Substitutions in an antibody Fv designed against DhaM

The target is the PTS EIIA type-4 domain of DhaM, the phosphoryl donor subunit of PEP-dependent dihydroxyacetone kinase from Klebsiella michiganensis.

Target sequence: MVNLVIVSHSARLGEGVGELARQMLMNDGCKLAIAAGIDDPASPIGTDPIKVMEAIESVADADHILVMMDIGSALLSAETALDLLDPAIAAKVRLCAAPLVEGTLAATVSAAAGAGIDKVIEDAMNALEAKRVQL

Starting Fv, numbered sequentially along each chain: VH: EVQLVQSGAEVKKPGSSVKVSCKASGGTYKYYADSWVRQAPGQGLEWMGVIFNVRDKTNYAQKFQGRVTITADESTSTAYMELSSLRSEDTAVYYCARIVIDTGGARRLYYWGQGTLVTVSS VL: NFMLTQPHSVSESPGKTVTISCTRSSGDINDKYVQWYQQRPGSAPTTVIYDDSKRFSGVPDRFSGSIDSSSNSASLTISGLKTEDEADYYCQSGVRGSLSYVFGGGTKLTVL

The predicted pose of the binder on its target:
């Protein structure tokens, strides 16, 4: 079982990606959590490693957790979250380099179908190629 | 710009304890980790432990487990390292080192304190 | 539970290039970013390279960091050596999913 976490600098972007991904869920094949933006009205754009940690914890009842990210410090926040997590949970986490939108959609479909972590990552990484060949 | 200023040199007797402070100034960041690293005369750097300011999450090197306590006071921007049951082998310069996480700038910032000499002699 | 192994010393002439290696004994060098610190005699360490290859503020372009996955190692390369580069150099990594630091044994660079 693979669960997903969406990390984004923008709360709106994270929620939007989450909405698209949830429409792909036809069963209880995976859980999805969102860690997006900063809870500071003066500086709402960014990533919060504690939100990432808490999002991972909320879906940790799985064999693996796959983290989807936008750009820049999303990776840094996710790595910081790994350092703060219980080691048993951190060992289940994989960070994915796929594009946020296309990768999350592909990963969601794959995870919901019961694919193992390596197949889910492969499908997420191939999402860009599928779009590229249609251009 | 973060600056780390440590407490002054100390001379201690075997069996006693020492508490070294590390005060940060020059910038306020929401998330940071403070490591303590020591260097015995003529030796390399030896990591002792770390505290992250959220949940006061600590981790200690196995060698120091049970003798070292790392704490922080966010109201004064000060981290502390206490080493107990001192021996002559604990004579060293003790450094604090801070990783600051800039959530808006997507980067880690790495700073070192000036060091604190602790001499343990009978 | 791993070591970072550095040569005890390296030397080279001014204007030349030196490379200091940092080999991880077990696990994957790519599990955590590698930092490089410079320590001149009587001084605190300073950061020269962070996150494998990024230069810290004020560090000259002649300092570079790299990763070699096939040898499970990191390298600090200093080109155009100057006498002021004479110092001890330490690599540092950690354990994935843990708040921990692991230091290499250090390398004394002599510029002759």
């Amino acid at each position: 079982m693979v669960n997903l976490v969406i990390v984004s600098h923008s709360a709106r972007l994270g929620e939007g990606v989450g909405e698209l991904a949830r429409q792909m869920l036809m069963n209880d094949g995976c859980k999805l959590a969102i860690a997006a933006g900063i809870d500071d009205p003066a500086s709402p754009i960014g990533t919060d490693p504690i939100k990432v940690m808490e999002a991972i914890e909320s879906v940790a009842d799985a064999d693996h957790i796959l983290v989807m990210m936008d750009i820049g410090s999303a990776l840094l926040s996710a790595e910081t979250a790994l350092d703060l997590l219980d080691p048993a949970i951190a060992a289940k986490v994989r960070l994915c380099a796929a594009p946020l939108v296309e990768g999350t959609l592909a990963a969601t479909v794959s995870a919901a179908a019961g694919a193992g972590i390596d197949k889910v990552i492969e499908d997420a990484m191939n999402a860009l190629e599928a779009k590229r060949v249609q251009l | 710009e973060v600056q780390l200023v440590q407490s002054g040199a100390e001379v201690k007797k075997p069996g006693s304890s020492v508490k070294v402070s590390c005060k940060a100034s020059g910038g306020t960041y929401k998330y940071y980790a403070d490591s303590w690293v020591r260097q015995a005369p003529g030796q390399g750097l030896e990591w002792m432990g770390v505290i992250f300011n959220v949940r006061d999450k600590t981790n200690y090197a196995q060698k120091f487990q049970g003798r070292v306590t790392i704490t922080a006071d966010e109201s004064t921007s000060t981290a502390y390292m206490e080493l107990s049951s001192l021996r002559s082998e604990d004579t060293a310069v003790y450094y604090c080192a801070r990783i600051v996480i800039d959530t808006g700038g997507a980067r880690r910032l790495y700073y070192w304190g000036q060091g604190t000499l602790v001499t343990v002699s009978s | 539970n791993f070591m970072l192994t550095q040569p005890h010393s390296v030397s080279e002439s001014p204007g030349k290039t030196v490379t200091i290696s940092c080999t991880r004994s077990s696990g994957d060098i790519n599990d955590k970013y590698v930092q490089w610190y410079q320590q001149r005699p009587g001084s605190a360490p300073t950061t020269v390279i962070y996150d494998d290859s990024k230069r810290f503020s004020g560090v000259p372009d002649r300092f570079s960091g790299s990763i070699d996955s096939s040898s499970n190692s990191a390298s600090l390369t200093i080109s155009g050596l100057k006498t002021e580069d004479e110092a001890d150099y330490y690599c540092q990594s950690g354990v994935r999913g843990s708040l921990s630091y692991v230091f290499g044994g250090g390398t004394k660079l002599t510029v002759l």

All structures and binding effects described here come from computation rather than measurement.

(1) Heavy-chain p.Val54Met and p.Thr103Tyr are tried together, and predicted binding rises. Met54, in CDR-H2, keeps the contact that valine makes with target Ile50. In CDR-H3, Thr103 only grazes the target, whereas the larger Tyr103 lies against target Pro49, Leu76 and Ser77 and hydrogen-bonds to the serine. Elsewhere, light-chain Tyr33 and Arg96 gain hydrogen bonds to target Glu79 and the Val93 backbone, respectively. Fuller coverage by residue 103 plausibly helps, although neither substitution is isolated. Both are carried forward.

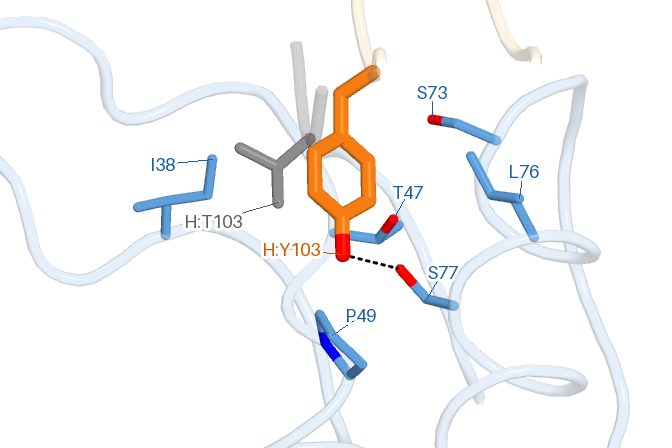
Heavy-chain p.Thr103Tyr, with the old side chain in gray, the new one in orange and target residues including Pro49, Leu76 and Ser77 in blue. Only one of the repeated predictions is pictured each time, with dashes for its possible hydrogen bonds; some don't hold up in repeat predictions, and the text doesn't count them.

(2) Introduced into this design, heavy-chain p.Ile99Arg and light-chain p.Ser100Ile are a predicted setback for binding. Neither position touches the target steadily before or after, but the pose shifts: heavy-chain Tyr103 leaves target Pro49 and Leu76, and heavy-chain Phe52 leaves target Thr80. The effect is probably indirect, perhaps through loop conformation. Design 1 is retained.

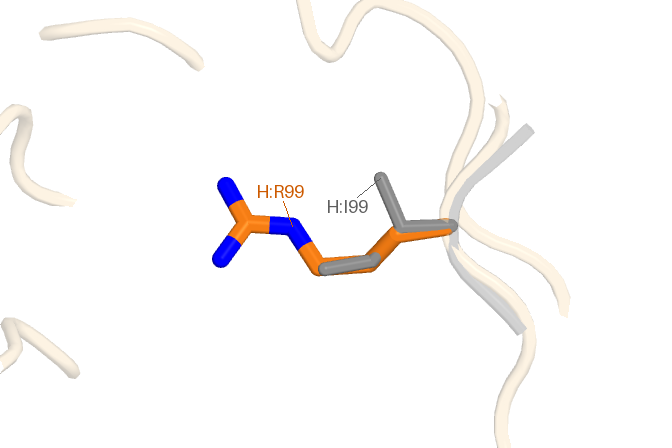
Heavy-chain p.Ile99Arg, with the old binder laid onto the new pose and no target residue near enough to draw.

(3) Swapping in heavy-chain p.Arg55Phe and light-chain p.Tyr33Arg is expected to leave an about equally good binder. Phe55 gives up a salt bridge with target Glu54 for nonpolar contact with target Ile50 and Met53. Arg33 meets target Glu79 through a salt bridge in place of tyrosine's hydrogen bond and packing, while heavy-chain Tyr103 loses target Pro49 and Leu76. Gains and losses may cancel, and neither substitution is kept.

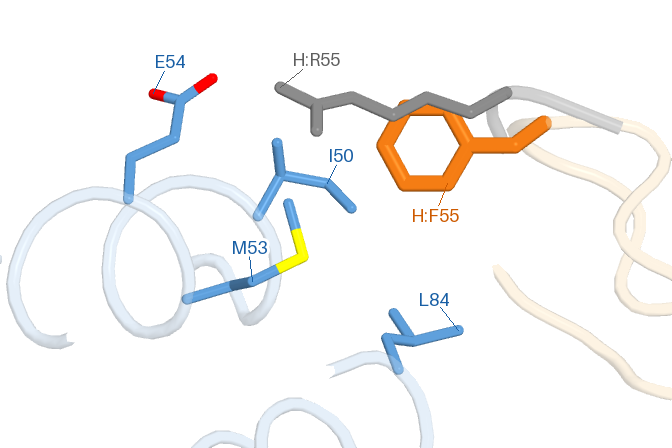
Heavy-chain p.Arg55Phe beside target Ile50, Met53, Glu54 and Leu84.

(4) In design 1, heavy-chain p.Met54Val and p.Arg107Lys sharply reduce computed binding. The shorter Val54 makes no steady target contact, and heavy-chain Tyr31 loses its hydrogen bond to target Asp48 and its contact with target Pro49. Lys107, like arginine, only brushes target Leu76. Lost reach at position 54 is a plausible cause, but a cost from Lys107 cannot be excluded. Both are discarded.

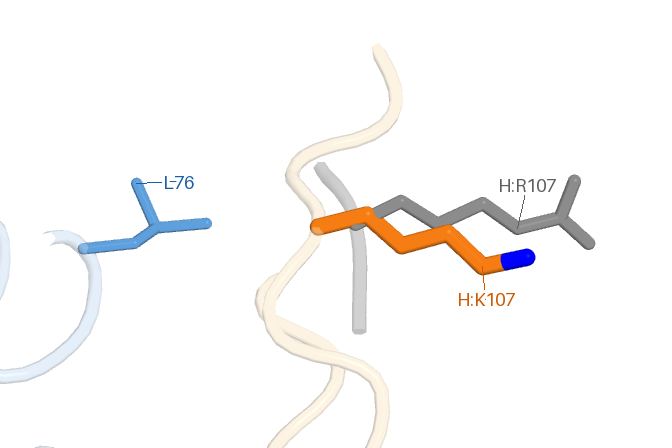
Heavy-chain p.Arg107Lys near target Leu76, with the old binder laid onto the new pose.

(5) With heavy-chain p.Tyr103Thr and light-chain p.Ser98Gly in place, the target is predicted to be engaged less well than by the best design so far. Thr103 touches target Pro49 and hydrogen-bonds to target Thr47 and Ser73, but lacks tyrosine's packing against target Leu76 and Ser77. The Gly98 backbone bonds to target Asp83, while light-chain Tyr33 loses target Glu79. The new polar contacts apparently do not repay these losses, and design 1 stands.

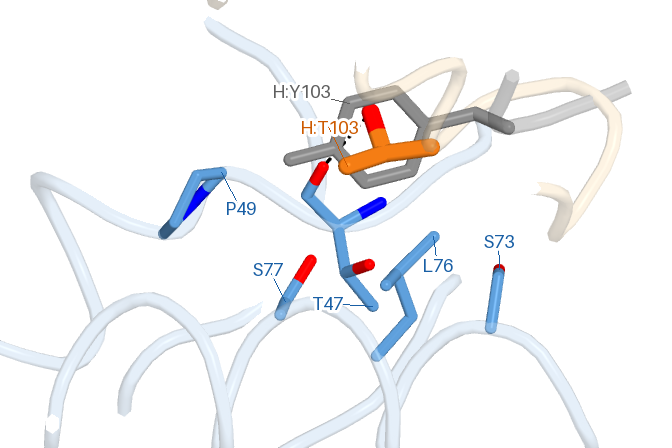
Heavy-chain p.Tyr103Thr among target Thr47, Pro49, Ser73, Leu76 and Ser77.

(6) Heavy-chain p.Lys30Arg and p.Tyr103Gly are tried, and modelled binding drops steeply. Residue 30 stays at the margin, near target Asp48. Gly103, having no side chain, holds none of tyrosine's contacts, and heavy-chain Arg108 loses both target Leu76 and its salt bridge with target Glu79. Emptying position 103 seems the likelier cause. Neither substitution is kept.

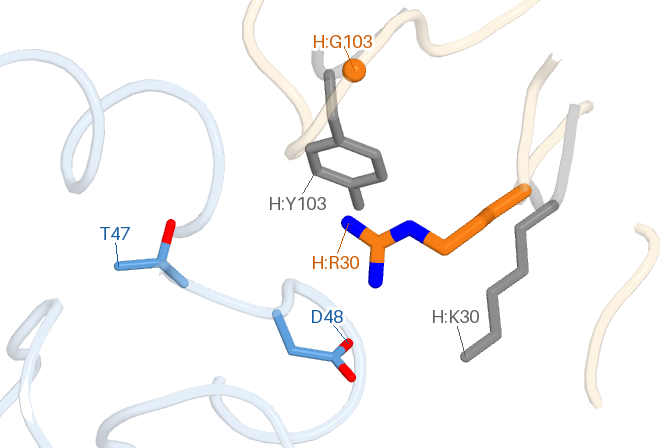
Heavy-chain p.Tyr103Gly and p.Lys30Arg with target Thr47 and Asp48, the old binder laid onto the new pose.

(7) Introduced into design 1, heavy-chain p.Lys30Leu and p.Arg55Trp are a large setback for predicted binding. Beforehand, Lys30 lies at the edge of target Ile38 and Asp48, and Arg55 pairs with target Glu54. The variant cannot be placed reliably on the target, so its contacts are unknown. Removing two positive charges near acidic residues may contribute. Both substitutions are dropped.

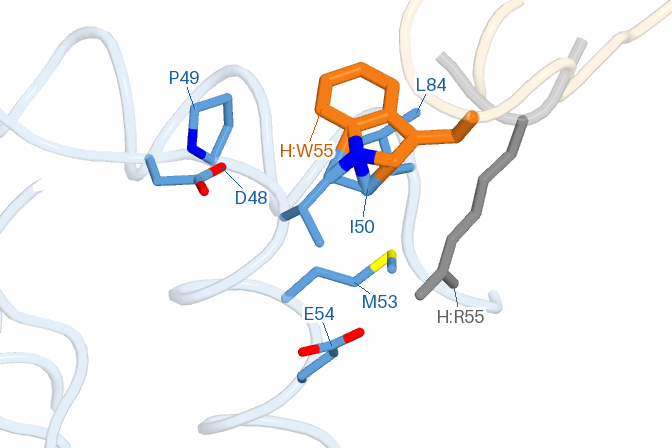
Heavy-chain p.Arg55Trp with target residues including Ile50, Met53 and Glu54.

(8) In design 1, heavy-chain p.Tyr103Ile and light-chain p.Lys54Asn boost predicted binding. Ile103 covers target Pro49, Leu76 and Ser77 as tyrosine does, without the hydrogen bond to Ser77. This suggests that the patch needs nonpolar bulk more than a ring or hydroxyl. Light-chain residue 54, in CDR-L2, has no steady target contact in either form, although an indirect contribution remains possible. Both substitutions are carried forward.

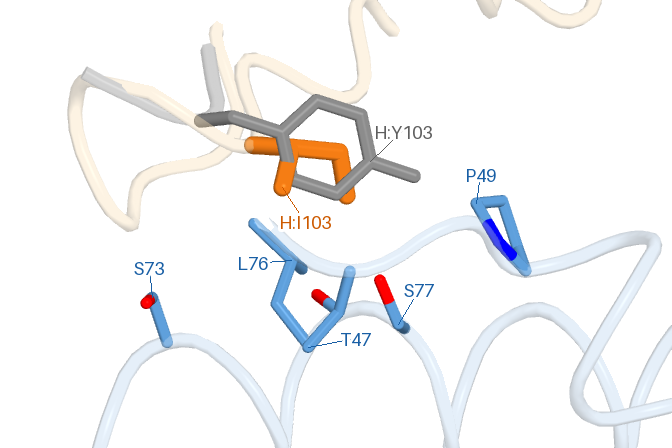
Heavy-chain p.Tyr103Ile among target Thr47, Pro49, Ser73, Leu76 and Ser77.

(9) Swapping heavy-chain p.Ile101Tyr and p.Arg107Lys into design 8 is expected to give a weaker binder. Ile101 rests on target Leu76, whereas Tyr101 meets target Thr80 and hydrogen-bonds to target Asp83. Residue 107 remains peripheral. Uncovering the leucine may cost more than the new bond returns, but Lys107 also appears in design 4 and could be a liability itself. Design 8 is retained.

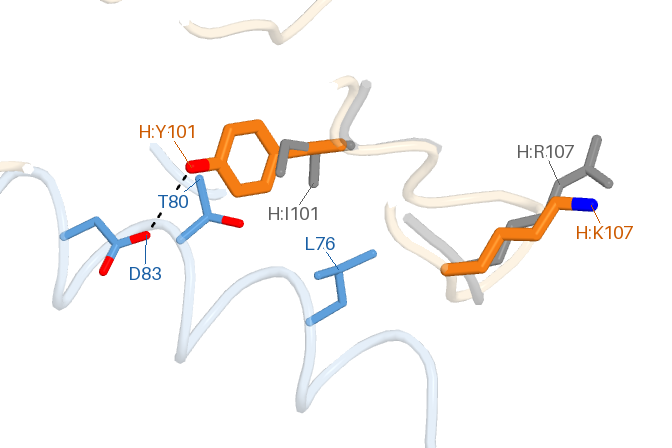
Heavy-chain p.Ile101Tyr and p.Arg107Lys with target Leu76, Thr80 and Asp83.

(10) With heavy-chain p.Asp102Tyr and light-chain p.Leu99Lys in place, modelled engagement is far poorer than for the best design so far. Before substitution, Asp102 scarcely reaches target Leu76, and Leu99, in CDR-L3, sits against target Asp83. No dependable structure of the new complex emerges, so contacts cannot apportion the loss. Neither substitution is kept.

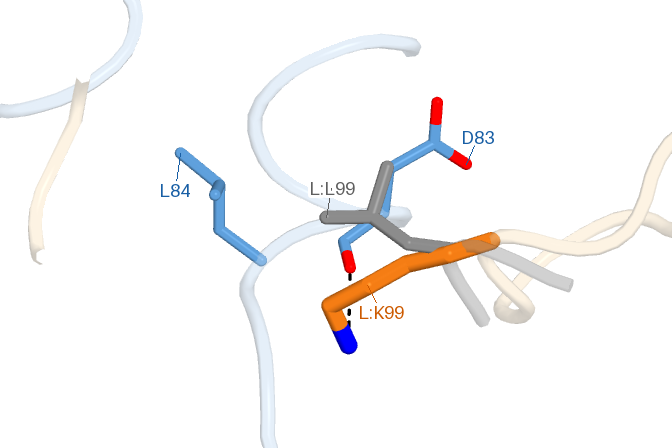
Light-chain p.Leu99Lys beside target Asp83 and Leu84.

(11) Heavy-chain p.Ile101Leu and light-chain p.Ser98Val are tried, and predicted binding holds about steady. Leu101 contacts target Thr80 instead of Leu76, and Val98, like serine, only skims target Leu82 and Asp83. Residue 101 can thus apparently leave target Leu76 at little cost, so that loss alone is unlikely to explain design 9. Design 8 remains the best so far.

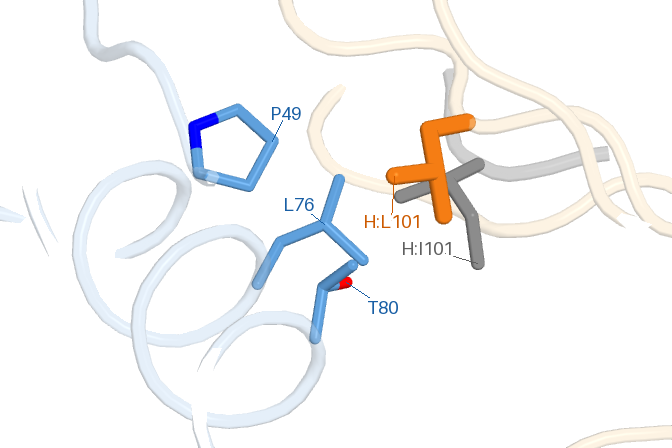
Heavy-chain p.Ile101Leu with target Pro49, Leu76 and Thr80.

(12) Introduced into design 8, heavy-chain p.Lys57Met and light-chain p.Lys32Asn are a computed setback for binding. Met57 still lies against target Leu84 but cannot donate lysine's hydrogen bonds to the backbone of target Leu84 and Leu85. The short, neutral Asn32 loses the salt bridge with target Asp83. Each substitution removes a positive charge from the same region, and either may be responsible. Both are discarded.

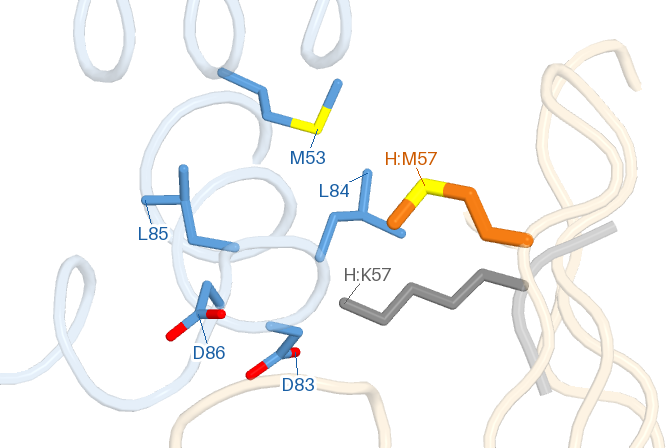
Heavy-chain p.Lys57Met with target residues including Asp83, Leu84 and Leu85.

(13) Swapping in heavy-chain p.Asp102Tyr alone is predicted to leave a much weaker binder. Aspartate hardly touches the target and tyrosine makes no steady contact, yet the flanking heavy-chain Ile101 and Ile103 both lose target Leu76. Asp102 may therefore help shape CDR-H3, or the ring may not fit there. This substitution could suffice to explain design 10, and it is not kept.

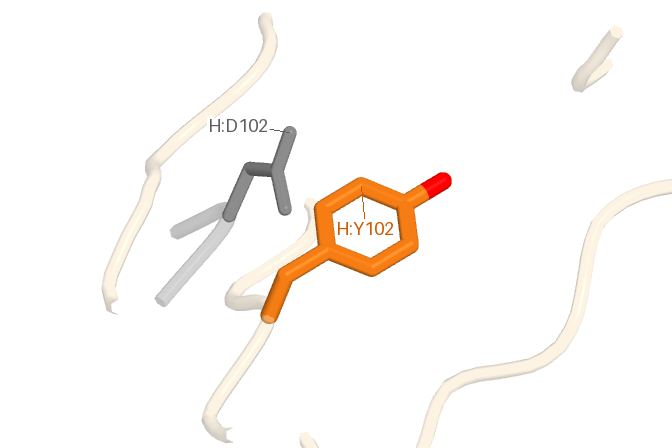
Heavy-chain p.Asp102Tyr, with no target residue near enough to draw.

(14) In design 8, light-chain p.Leu99Arg alone boosts modelled binding. Arg99 preserves leucine's contact with target Asp83 and adds hydrogen bonds to the backbone of target Asp83, Leu84 and Leu85. A target helix ends here, and its exposed carbonyls probably suit a long, positively charged donor. Heavy-chain Met54 also gains contact with target Thr80 and Leu84, while heavy-chain Lys57 loses its bond to the target Leu84 backbone. The substitution is carried forward.

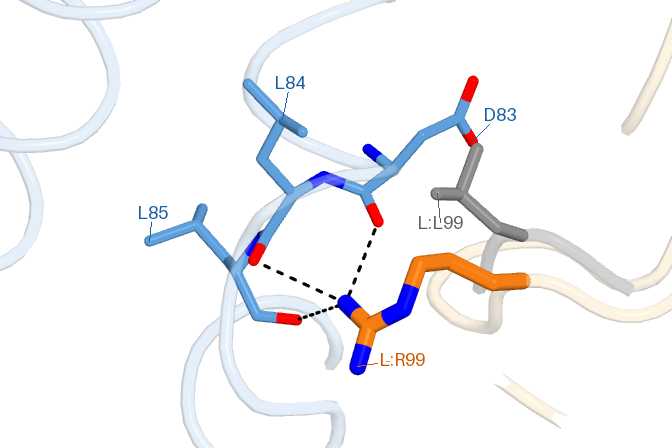
Light-chain p.Leu99Arg beside target Asp83, Leu84 and Leu85.

(15) With heavy-chain p.Met54Val and light-chain p.Arg99Leu in place, the target is predicted to be engaged far less well than by design 14. Leu99 forfeits the backbone hydrogen bonds, and Val54 retains target Ile50 but not Thr80 or Leu84. This design differs from design 8 only by Val54, and the fall exceeds the gain from Arg99, suggesting that Met54 contributes in its own right. Neither reversion is kept.

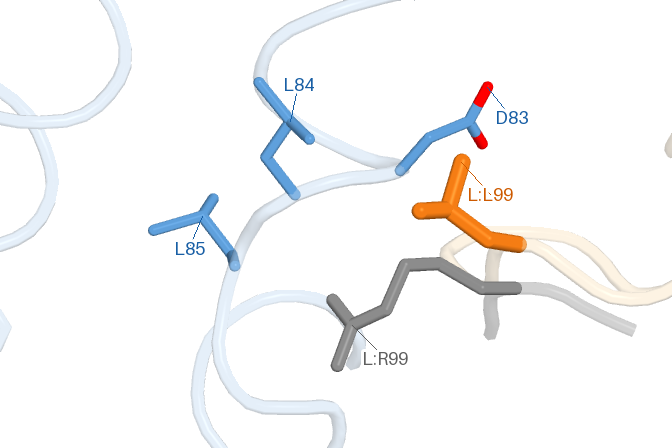
Light-chain p.Arg99Leu beside target Asp83, Leu84 and Leu85.

Design 14 is the best overall, with a confidently modelled interface and far better predicted binding than the starting Fv. It carries heavy-chain p.Val54Met and p.Thr103Ile and light-chain p.Lys54Asn and p.Leu99Arg.

Final sequence: VH: EVQLVQSGAEVKKPGSSVKVSCKASGGTYKYYADSWVRQAPGQGLEWMGVIFNMRDKTNYAQKFQGRVTITADESTSTAYMELSSLRSEDTAVYYCARIVIDIGGARRLYYWGQGTLVTVSS VL: NFMLTQPHSVSESPGKTVTISCTRSSGDINDKYVQWYQQRPGSAPTTVIYDDSNRFSGVPDRFSGSIDSSSNSASLTISGLKTEDEADYYCQSGVRGSRSYVFGGGTKLTVL

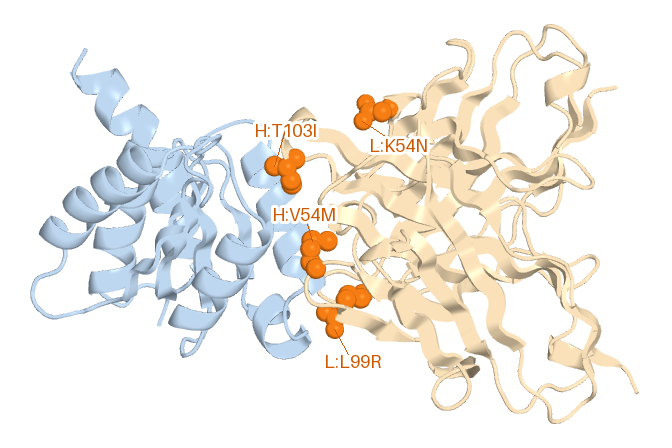
The whole final complex, with the target in pale blue, the binder in pale orange and side chains that differ from the start as orange spheres.

The predictions favor a nonpolar center bordered by positive charges and hydrogen-bond donors. In the heavy chain, they favor a substantial hydrophobic residue such as isoleucine at 103, over target Pro49, Leu76 and Ser77, and the long, flexible methionine at 54, spanning target Ile50, Thr80 and Leu84. Heavy-chain Phe52 and Ile101 extend this surface, with leucine apparently tolerated at 101.

At the border, the best-isolated predicted gain is light-chain Arg99, which bonds to the target backbone from Asp83 to Leu85, near heavy-chain Lys57. Salt bridges join light-chain Lys32 to target Asp83, heavy-chain Arg108 to target Glu79 and heavy-chain Arg55 to target Glu54, although the last appears exchangeable for nonpolar contact. Heavy-chain Tyr31 and light-chain Tyr33 and Arg96 add hydrogen bonds to target Asp48, Glu79 and Val93, respectively.

The predictions disfavor tyrosine in place of heavy-chain Asp102, despite that residue's minimal contact. On the less direct evidence of paired substitutions, they also disfavor small residues at heavy-chain 54 and 103, lysine at heavy-chain 107, removing several border charges at once, and disturbing loop residues that may set the pose without touching the target.